# Design review: a minibinder against a Caldilineaceae DUF5678 protein

The binder covers a mixed surface of helices, strands and loops on its target, a DUF5678 domain-containing protein from a Caldilineaceae bacterium. That surface includes an extended stretch near the C-terminus of the sequence shown, which may be one domain of the protein.

Target sequence: MAQTQIKEKLNVLIDSLPTEQAELVLDFAILLRQRQAQAVDPNQTAIEANPWETALADAETYWFQLSEATRSQYKGKTVAILHDQILDSDVELAALRERVTRAYPDQPVLYLPADAEQLPPLFVRGPRFQ

Starting binder, 82 residues: PSMEEIVREIARQMVEMARSNPEFPNSGKIIFEIDGREYHVLYVIIGETMRFVVRDDGELVADAAAELYPEELVLESKVKER

Nothing here has been assayed, and all structures and effects on binding are computed predictions. Each round applies substitutions to the current lead, the best binder design up to that point.

## The binder's helix and sheet

Round 1 combines p.Glu9Ala, p.Asp63Ser and p.Lys80Arg. In the starting binder, helical Glu9 rests on target Pro127 and Phe129, Asp63 in the fourth strand hydrogen-bonds to target Asn50, and loop residue Lys80 has no stable contact. Predicted affinity rises, and all three enter the current lead. Ala9 keeps the same partners, Ser63 only grazes Asn50, Arg80 stays free, and binder Gln13 gains a hydrogen bond to the backbone of target Arg125. Alanine may suit the nonpolar rings better than glutamate, but no substitution can be credited alone.

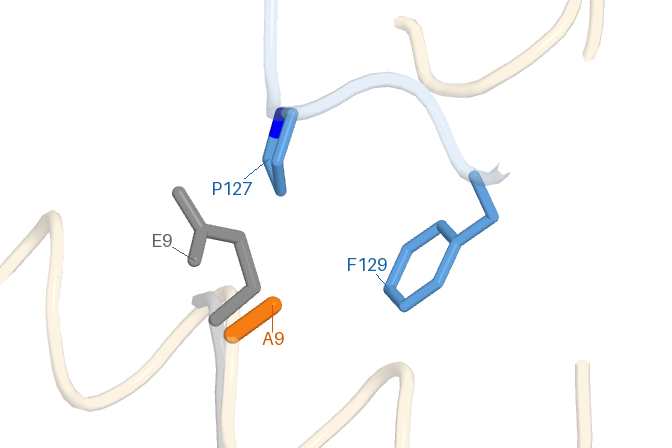
The p.Glu9Ala site with target Pro127 and Phe129, showing the old side chain in gray, the new in orange and the target in blue. These views use one predicted model apiece and draw its polar contacts as dashes; some don't hold up in repeat predictions, and the text doesn't count them.

Round 2 tries p.Ile6Met, p.Met17Glu and p.Leu42Tyr. Helical Ile6 and Met17 touch target Phe129 and Val124 respectively, while second-strand Leu42 meets target Trp52, Glu53 and Leu56. The variant is far inferior by the score and is dropped. Met6 scarcely reaches Phe129, Glu17 loses Val124, and Tyr42 gives up Trp52 while hydrogen-bonding to target Glu60. Lost nonpolar packing at any of these sites could be responsible.

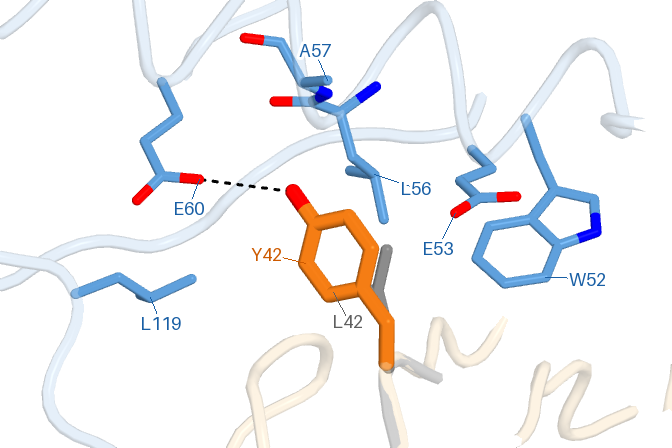
The p.Leu42Tyr site with target Trp52, Glu53, Leu56 and Glu60.

Round 3 makes p.Met14Ala at a helix position with no lasting target contact. It is expected to help and joins the current lead. Ala14 also stays clear of the target, but binder Met17 gains target Leu122 as binder Ile30 loses it, and binder Lys29 loses its salt bridge to target Glu60. The benefit is presumably indirect, perhaps through repacking of the helix.

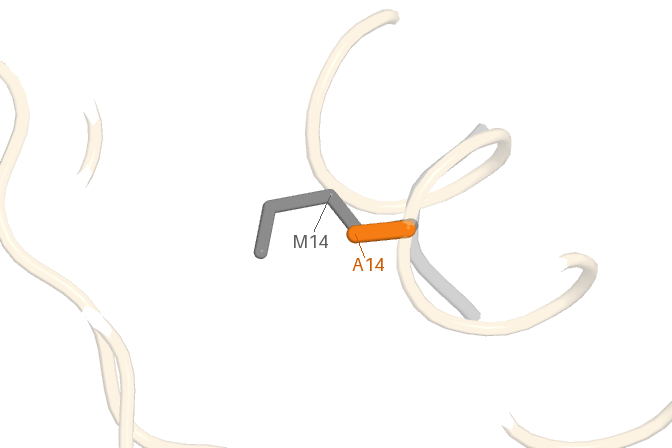
The p.Met14Ala site, with no target residue near enough to draw.

Round 4 tests p.Lys29Arg in the first strand, where lysine lies against target Leu119 and Pro121 and pairs with the backbone of target Leu122. Predicted affinity falls, so lysine stays. Arginine retains those contacts and adds a salt bridge to target Glu60, so the contacts do not explain the decline.

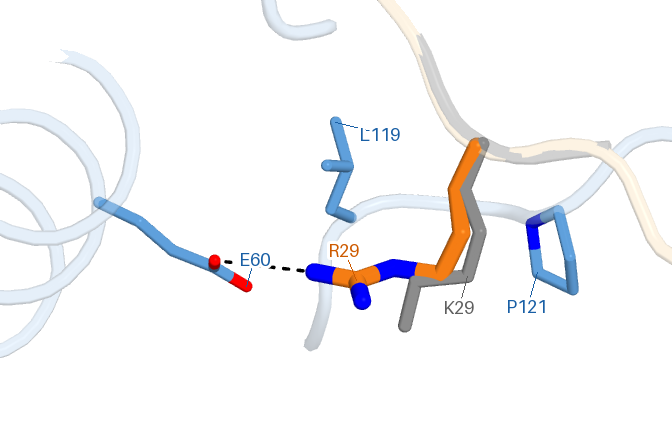
The p.Lys29Arg site with target Glu60, Leu119 and Pro121.

Round 5 introduces p.Leu60Ile at a fourth-strand position touching target Ile47. The result is expected to be a weaker binder and is set aside. Isoleucine still touches Ile47, though branching nearer the backbone may fit less comfortably.

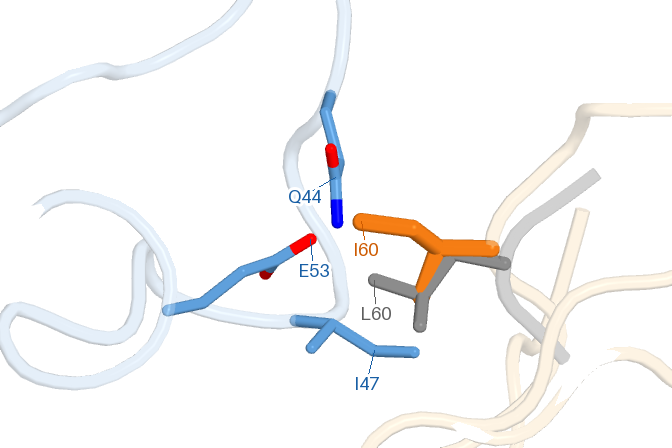
The p.Leu60Ile site with target Gln44, Ile47 and Glu53.

Round 6 applies p.Tyr43Val to a second-strand residue that just brushes target Trp52 and Leu56. Predicted affinity is about level, and tyrosine stays. Valine brushes only Leu56, while binder Gly47 gains a backbone hydrogen bond with target Pro105. The aromatic ring appears dispensable.

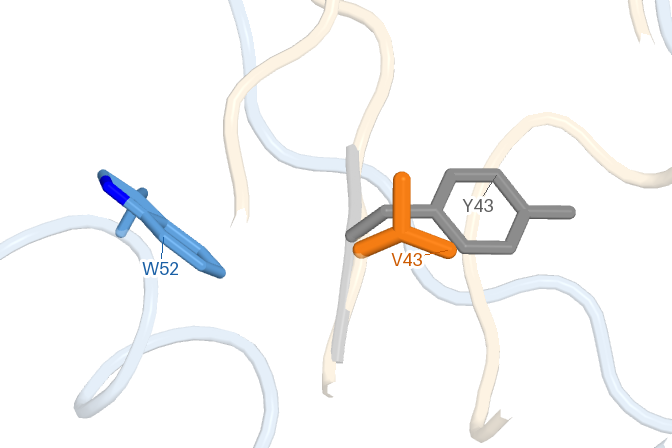
The p.Tyr43Val site with target Trp52.

Round 7 makes p.Val53Asp in the third strand, where valine sits against target Trp52 and Glu53. This is expected to hurt and is not kept. Aspartate holds both contacts and hydrogen-bonds to target Asn50, but brings a negative charge close to Glu53. Repulsion and the cost of shielding a charge from water probably outweigh the new bond.

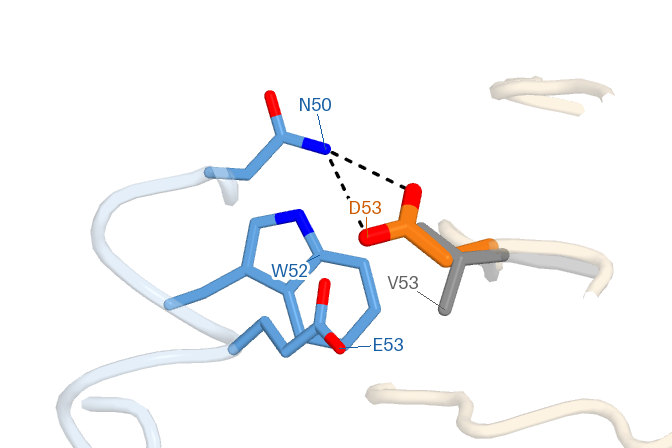
The p.Val53Asp site with target Asn50, Trp52 and Glu53.

Round 8, p.Ser63Ala, removes the hydroxyl from a residue grazing target Asn50. The design is inferior by the score, and serine remains. Alanine makes only glancing contact with target Ile47 and Asn50. A small polar group may suit this edge, although the contacts give little evidence.

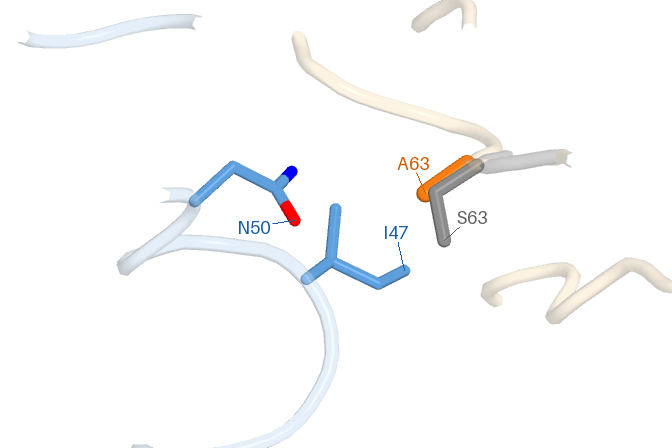
The p.Ser63Ala site with target Ile47 and Asn50.

Round 9 uses p.Val53Ile to enlarge the valine facing target Trp52 and Glu53. Predicted affinity falls, and valine is retained. Isoleucine keeps Trp52 but loses Glu53. Together with the aspartate result, this suggests a site that prefers a compact nonpolar side chain.

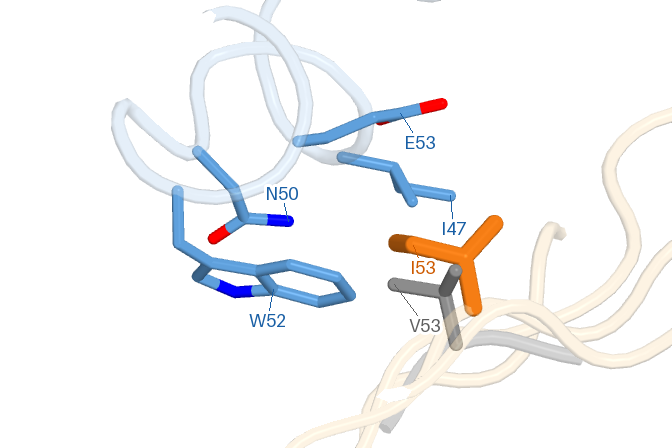
The p.Val53Ile site with target Ile47, Asn50, Trp52 and Glu53.

## The loop facing target Arg97 and the binder's strands

Round 10 tests p.Phe24Leu in the binder loop before the first strand, where the phenylalanine backbone hydrogen-bonds to target Arg97. The variant is expected to be a stronger binder and becomes the current lead. Leu24 preserves the bond, binder Pro25 gains contact with target Tyr111, and binder Ile30 regains target Leu122. The smaller side chain may let the loop settle more closely.

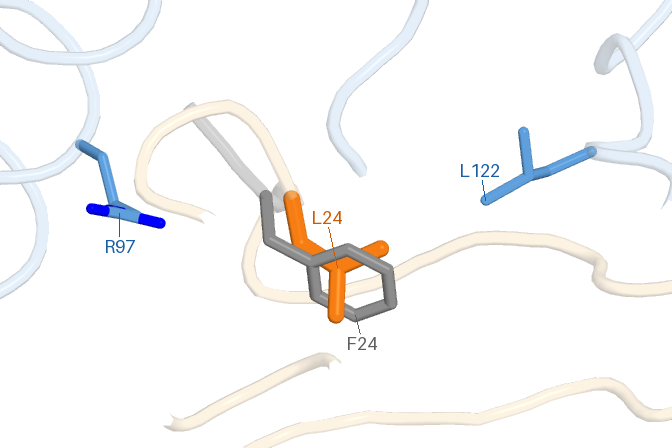
The p.Phe24Leu site with target Arg97 and Leu122.

Round 11 makes p.Pro22Gln at another loop residue whose backbone bonds to target Arg97. The score hardly moves, and proline stays. Glutamine makes the same bond, which evidently does not require the proline ring.

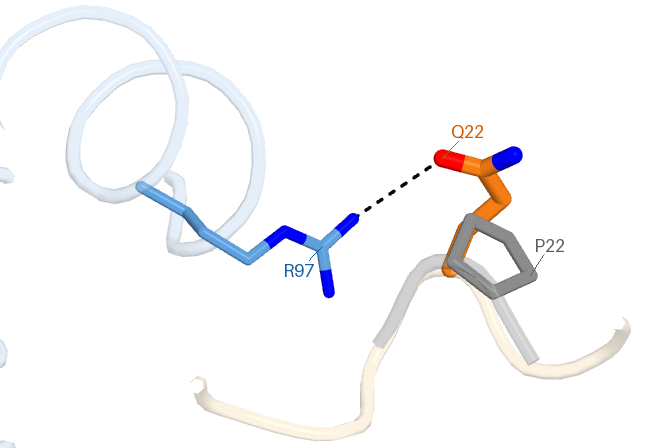
The p.Pro22Gln site with target Arg97.

Round 12 groups p.Pro25Phe, p.Lys29Arg and p.Val53Ile. Pro25 touches target Leu93 and Tyr111, Lys29 target Leu119, Pro121 and Leu122, and Val53 target Trp52 and Glu53. Predicted affinity falls sharply, and none is kept. Phe25 leaves proline's partners for target Leu122, binder Leu24 loses its bond to target Arg97, and Arg29 again bridges to target Glu60. A displaced loop may contribute, but the other two substitutions are each unfavorable alone in earlier rounds.

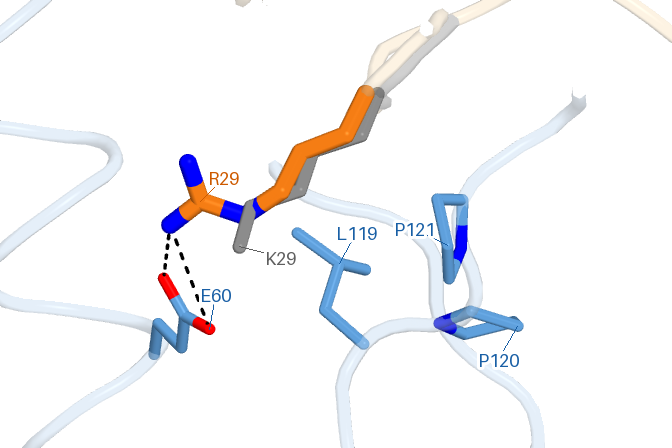
The p.Lys29Arg site with target Glu60, Leu119, Pro120 and Pro121.

Round 13 tries p.Arg51Lys where the third strand lies against target Trp52. No real change is expected, so arginine remains. Lysine also reaches Trp52, suggesting that either long side chain can cover the ring.

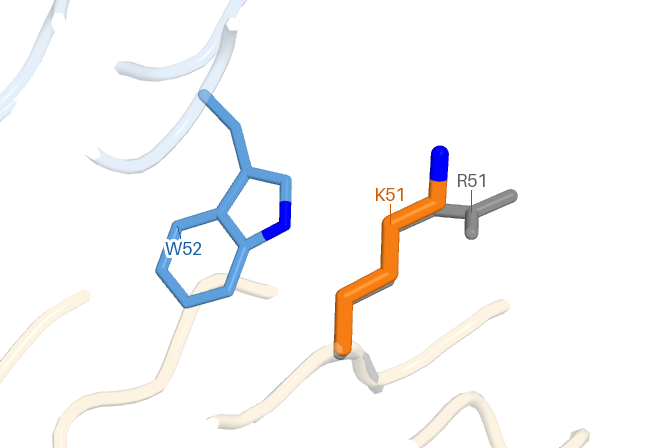
The p.Arg51Lys site with target Trp52.

Round 14 introduces p.Asn26Ile. This loop asparagine touches target Arg97 and Tyr111 and hydrogen-bonds to target Thr101. The substitution is expected to hurt greatly and is rejected. Isoleucine keeps Arg97 and Tyr111 but no longer engages Thr101, and binder Ile46 and Arg80 lose target Pro108 and Ile47 respectively. The missing Thr101 contact, or branching close to the loop backbone, may be the cause.

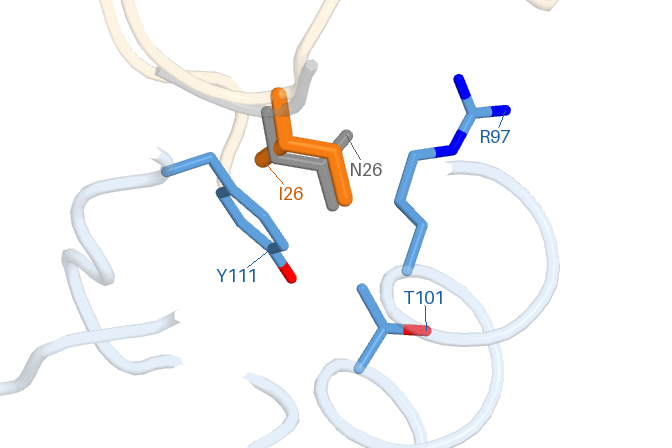
The p.Asn26Ile site with target Arg97, Thr101 and Tyr111.

Round 15, p.Lys29Gln, removes the charge from the residue beside target Leu119, Pro121 and Leu122. Predicted affinity holds roughly steady, leaving the current lead unchanged. Glutamine loses Leu119 but keeps Pro121 and the backbone pairing with Leu122, so a positive charge seems unnecessary here.

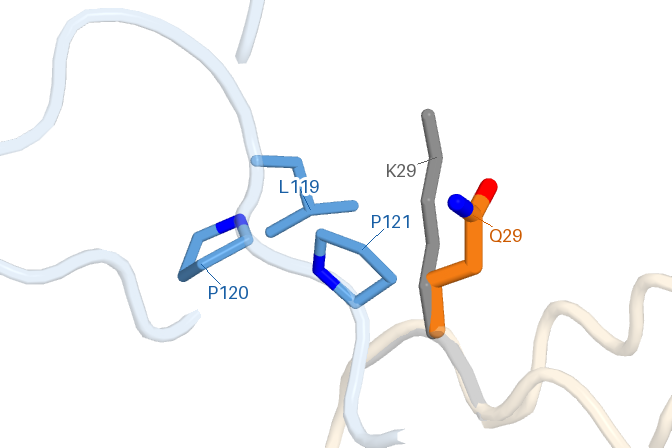
The p.Lys29Gln site with target Leu119, Pro120 and Pro121.

Round 16 combines p.Asn21Phe, p.Ser27Gln and p.Arg80Leu. Loop residue Asn21 skims target Arg97, and Arg80 by now touches target Ile47. First-strand Ser27 meets target Leu56 and hydrogen-bonds to the backbone of target Val109 and Tyr111. A much weaker binder is expected, and the set is discarded. Phe21 and Leu80 have no stable partners. Gln27 lies against target Leu110 and keeps the Tyr111 bond but loses Val109, while binder Pro22 and Leu24 release Arg97. The longer side chain may push the loop away, though its effect is not isolated.

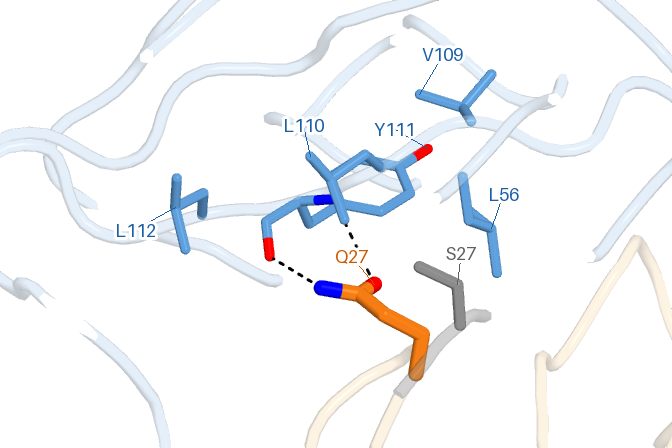
The p.Ser27Gln site with target Leu56, Val109, Leu110 and Tyr111.

Round 17 applies p.Asn26Trp to the asparagine that touches target Arg97 and Tyr111 and bonds to target Thr101. The designs are about equal by the score, and asparagine stays. Tryptophan lacks the hydrogen bond but rests against all of these residues. Set beside isoleucine, it suggests that packing against Thr101 can replace bonding to it.

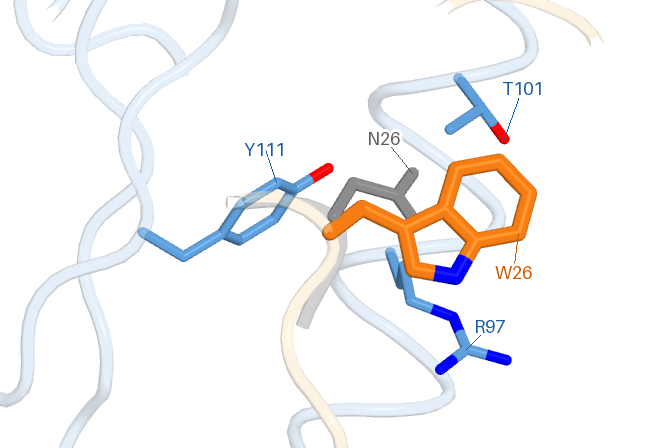
The p.Asn26Trp site with target Arg97, Thr101 and Tyr111.

## Contacts around target Tyr111 and Phe129

Round 18 brings together p.Pro1Asn, p.Pro25Asp and p.Ser27Ala. N-terminal Pro1 touches target Phe129, Pro25 meets target Leu93 and Tyr111, and Ser27 bonds to the target backbone at Val109 and Tyr111. Predicted affinity falls steeply, and the current lead stands. Asn1 keeps Phe129, Asp25 trades its packing for a salt bridge to target Arg97, and Ala27, lacking a hydroxyl, touches only target Leu56. The losses at binder positions 25 and 27 are plausible causes that cannot be separated.

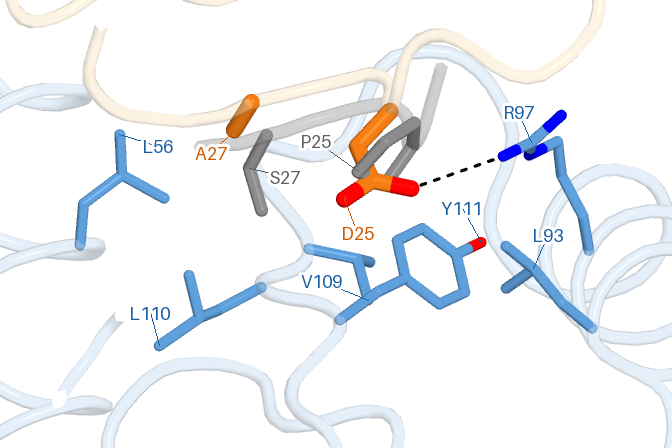
The p.Ser27Ala and p.Pro25Asp sites with target Leu56, Leu93, Arg97, Val109 and Tyr111.

Round 19 makes p.Asp35Gly at a loop residue that hydrogen-bonds to the backbone of target Phe129. The predicted effect is negligible, and aspartate remains. Glycine has no persistent contact, so this peripheral bond probably adds little.

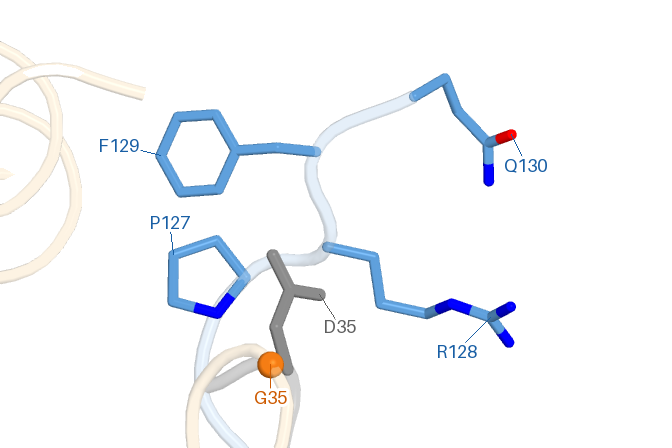
The p.Asp35Gly site with target Pro127, Arg128, Phe129 and Gln130.

## The whole interface

The best design is the lead from round 10, carrying p.Glu9Ala, p.Met14Ala, p.Phe24Leu, p.Asp63Ser and p.Lys80Arg. It is far superior to the start by the score, and its interface is predicted with confidence.

Final binder: PSMEEIVRAIARQAVEMARSNPELPNSGKIIFEIDGREYHVLYVIIGETMRFVVRDDGELVASAAAELYPEELVLESKVRER

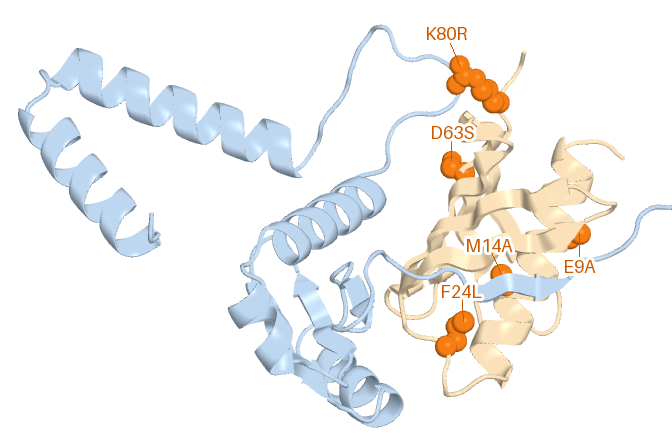
The final complex, with the target in pale blue, the binder in pale orange and side chains that differ from the start as orange spheres.

The predictions favor a binder whose strand, at positions 29, 31 and 33, pairs with the backbone of target Leu122, Val124 and Gly126. Alongside it, nonpolar binder residues Ile6, Ala9, Met17 and Ile34 cover target Val124, Pro127 and Phe129, while binder Leu42, Val44 and a compact Val53 cover target Trp52.

Near target Arg97 and Tyr111, the favored binder has backbone bonds from positions 22 and 24, proline at 25, a residue at 26 that reaches target Thr101, and serine at 27, although the evidence for 25 and 27 comes only from combined substitutions. Alanine at 14 and leucine at 24 are each predicted to help on their own, while binder positions 22, 35, 43 and 51 tolerate the replacements tried.

The predictions disfavor aspartate at binder position 53, isoleucine at 26, 53 or 60, and arginine at 29. They also give no support to trading nonpolar packing for a new salt bridge or hydrogen bond.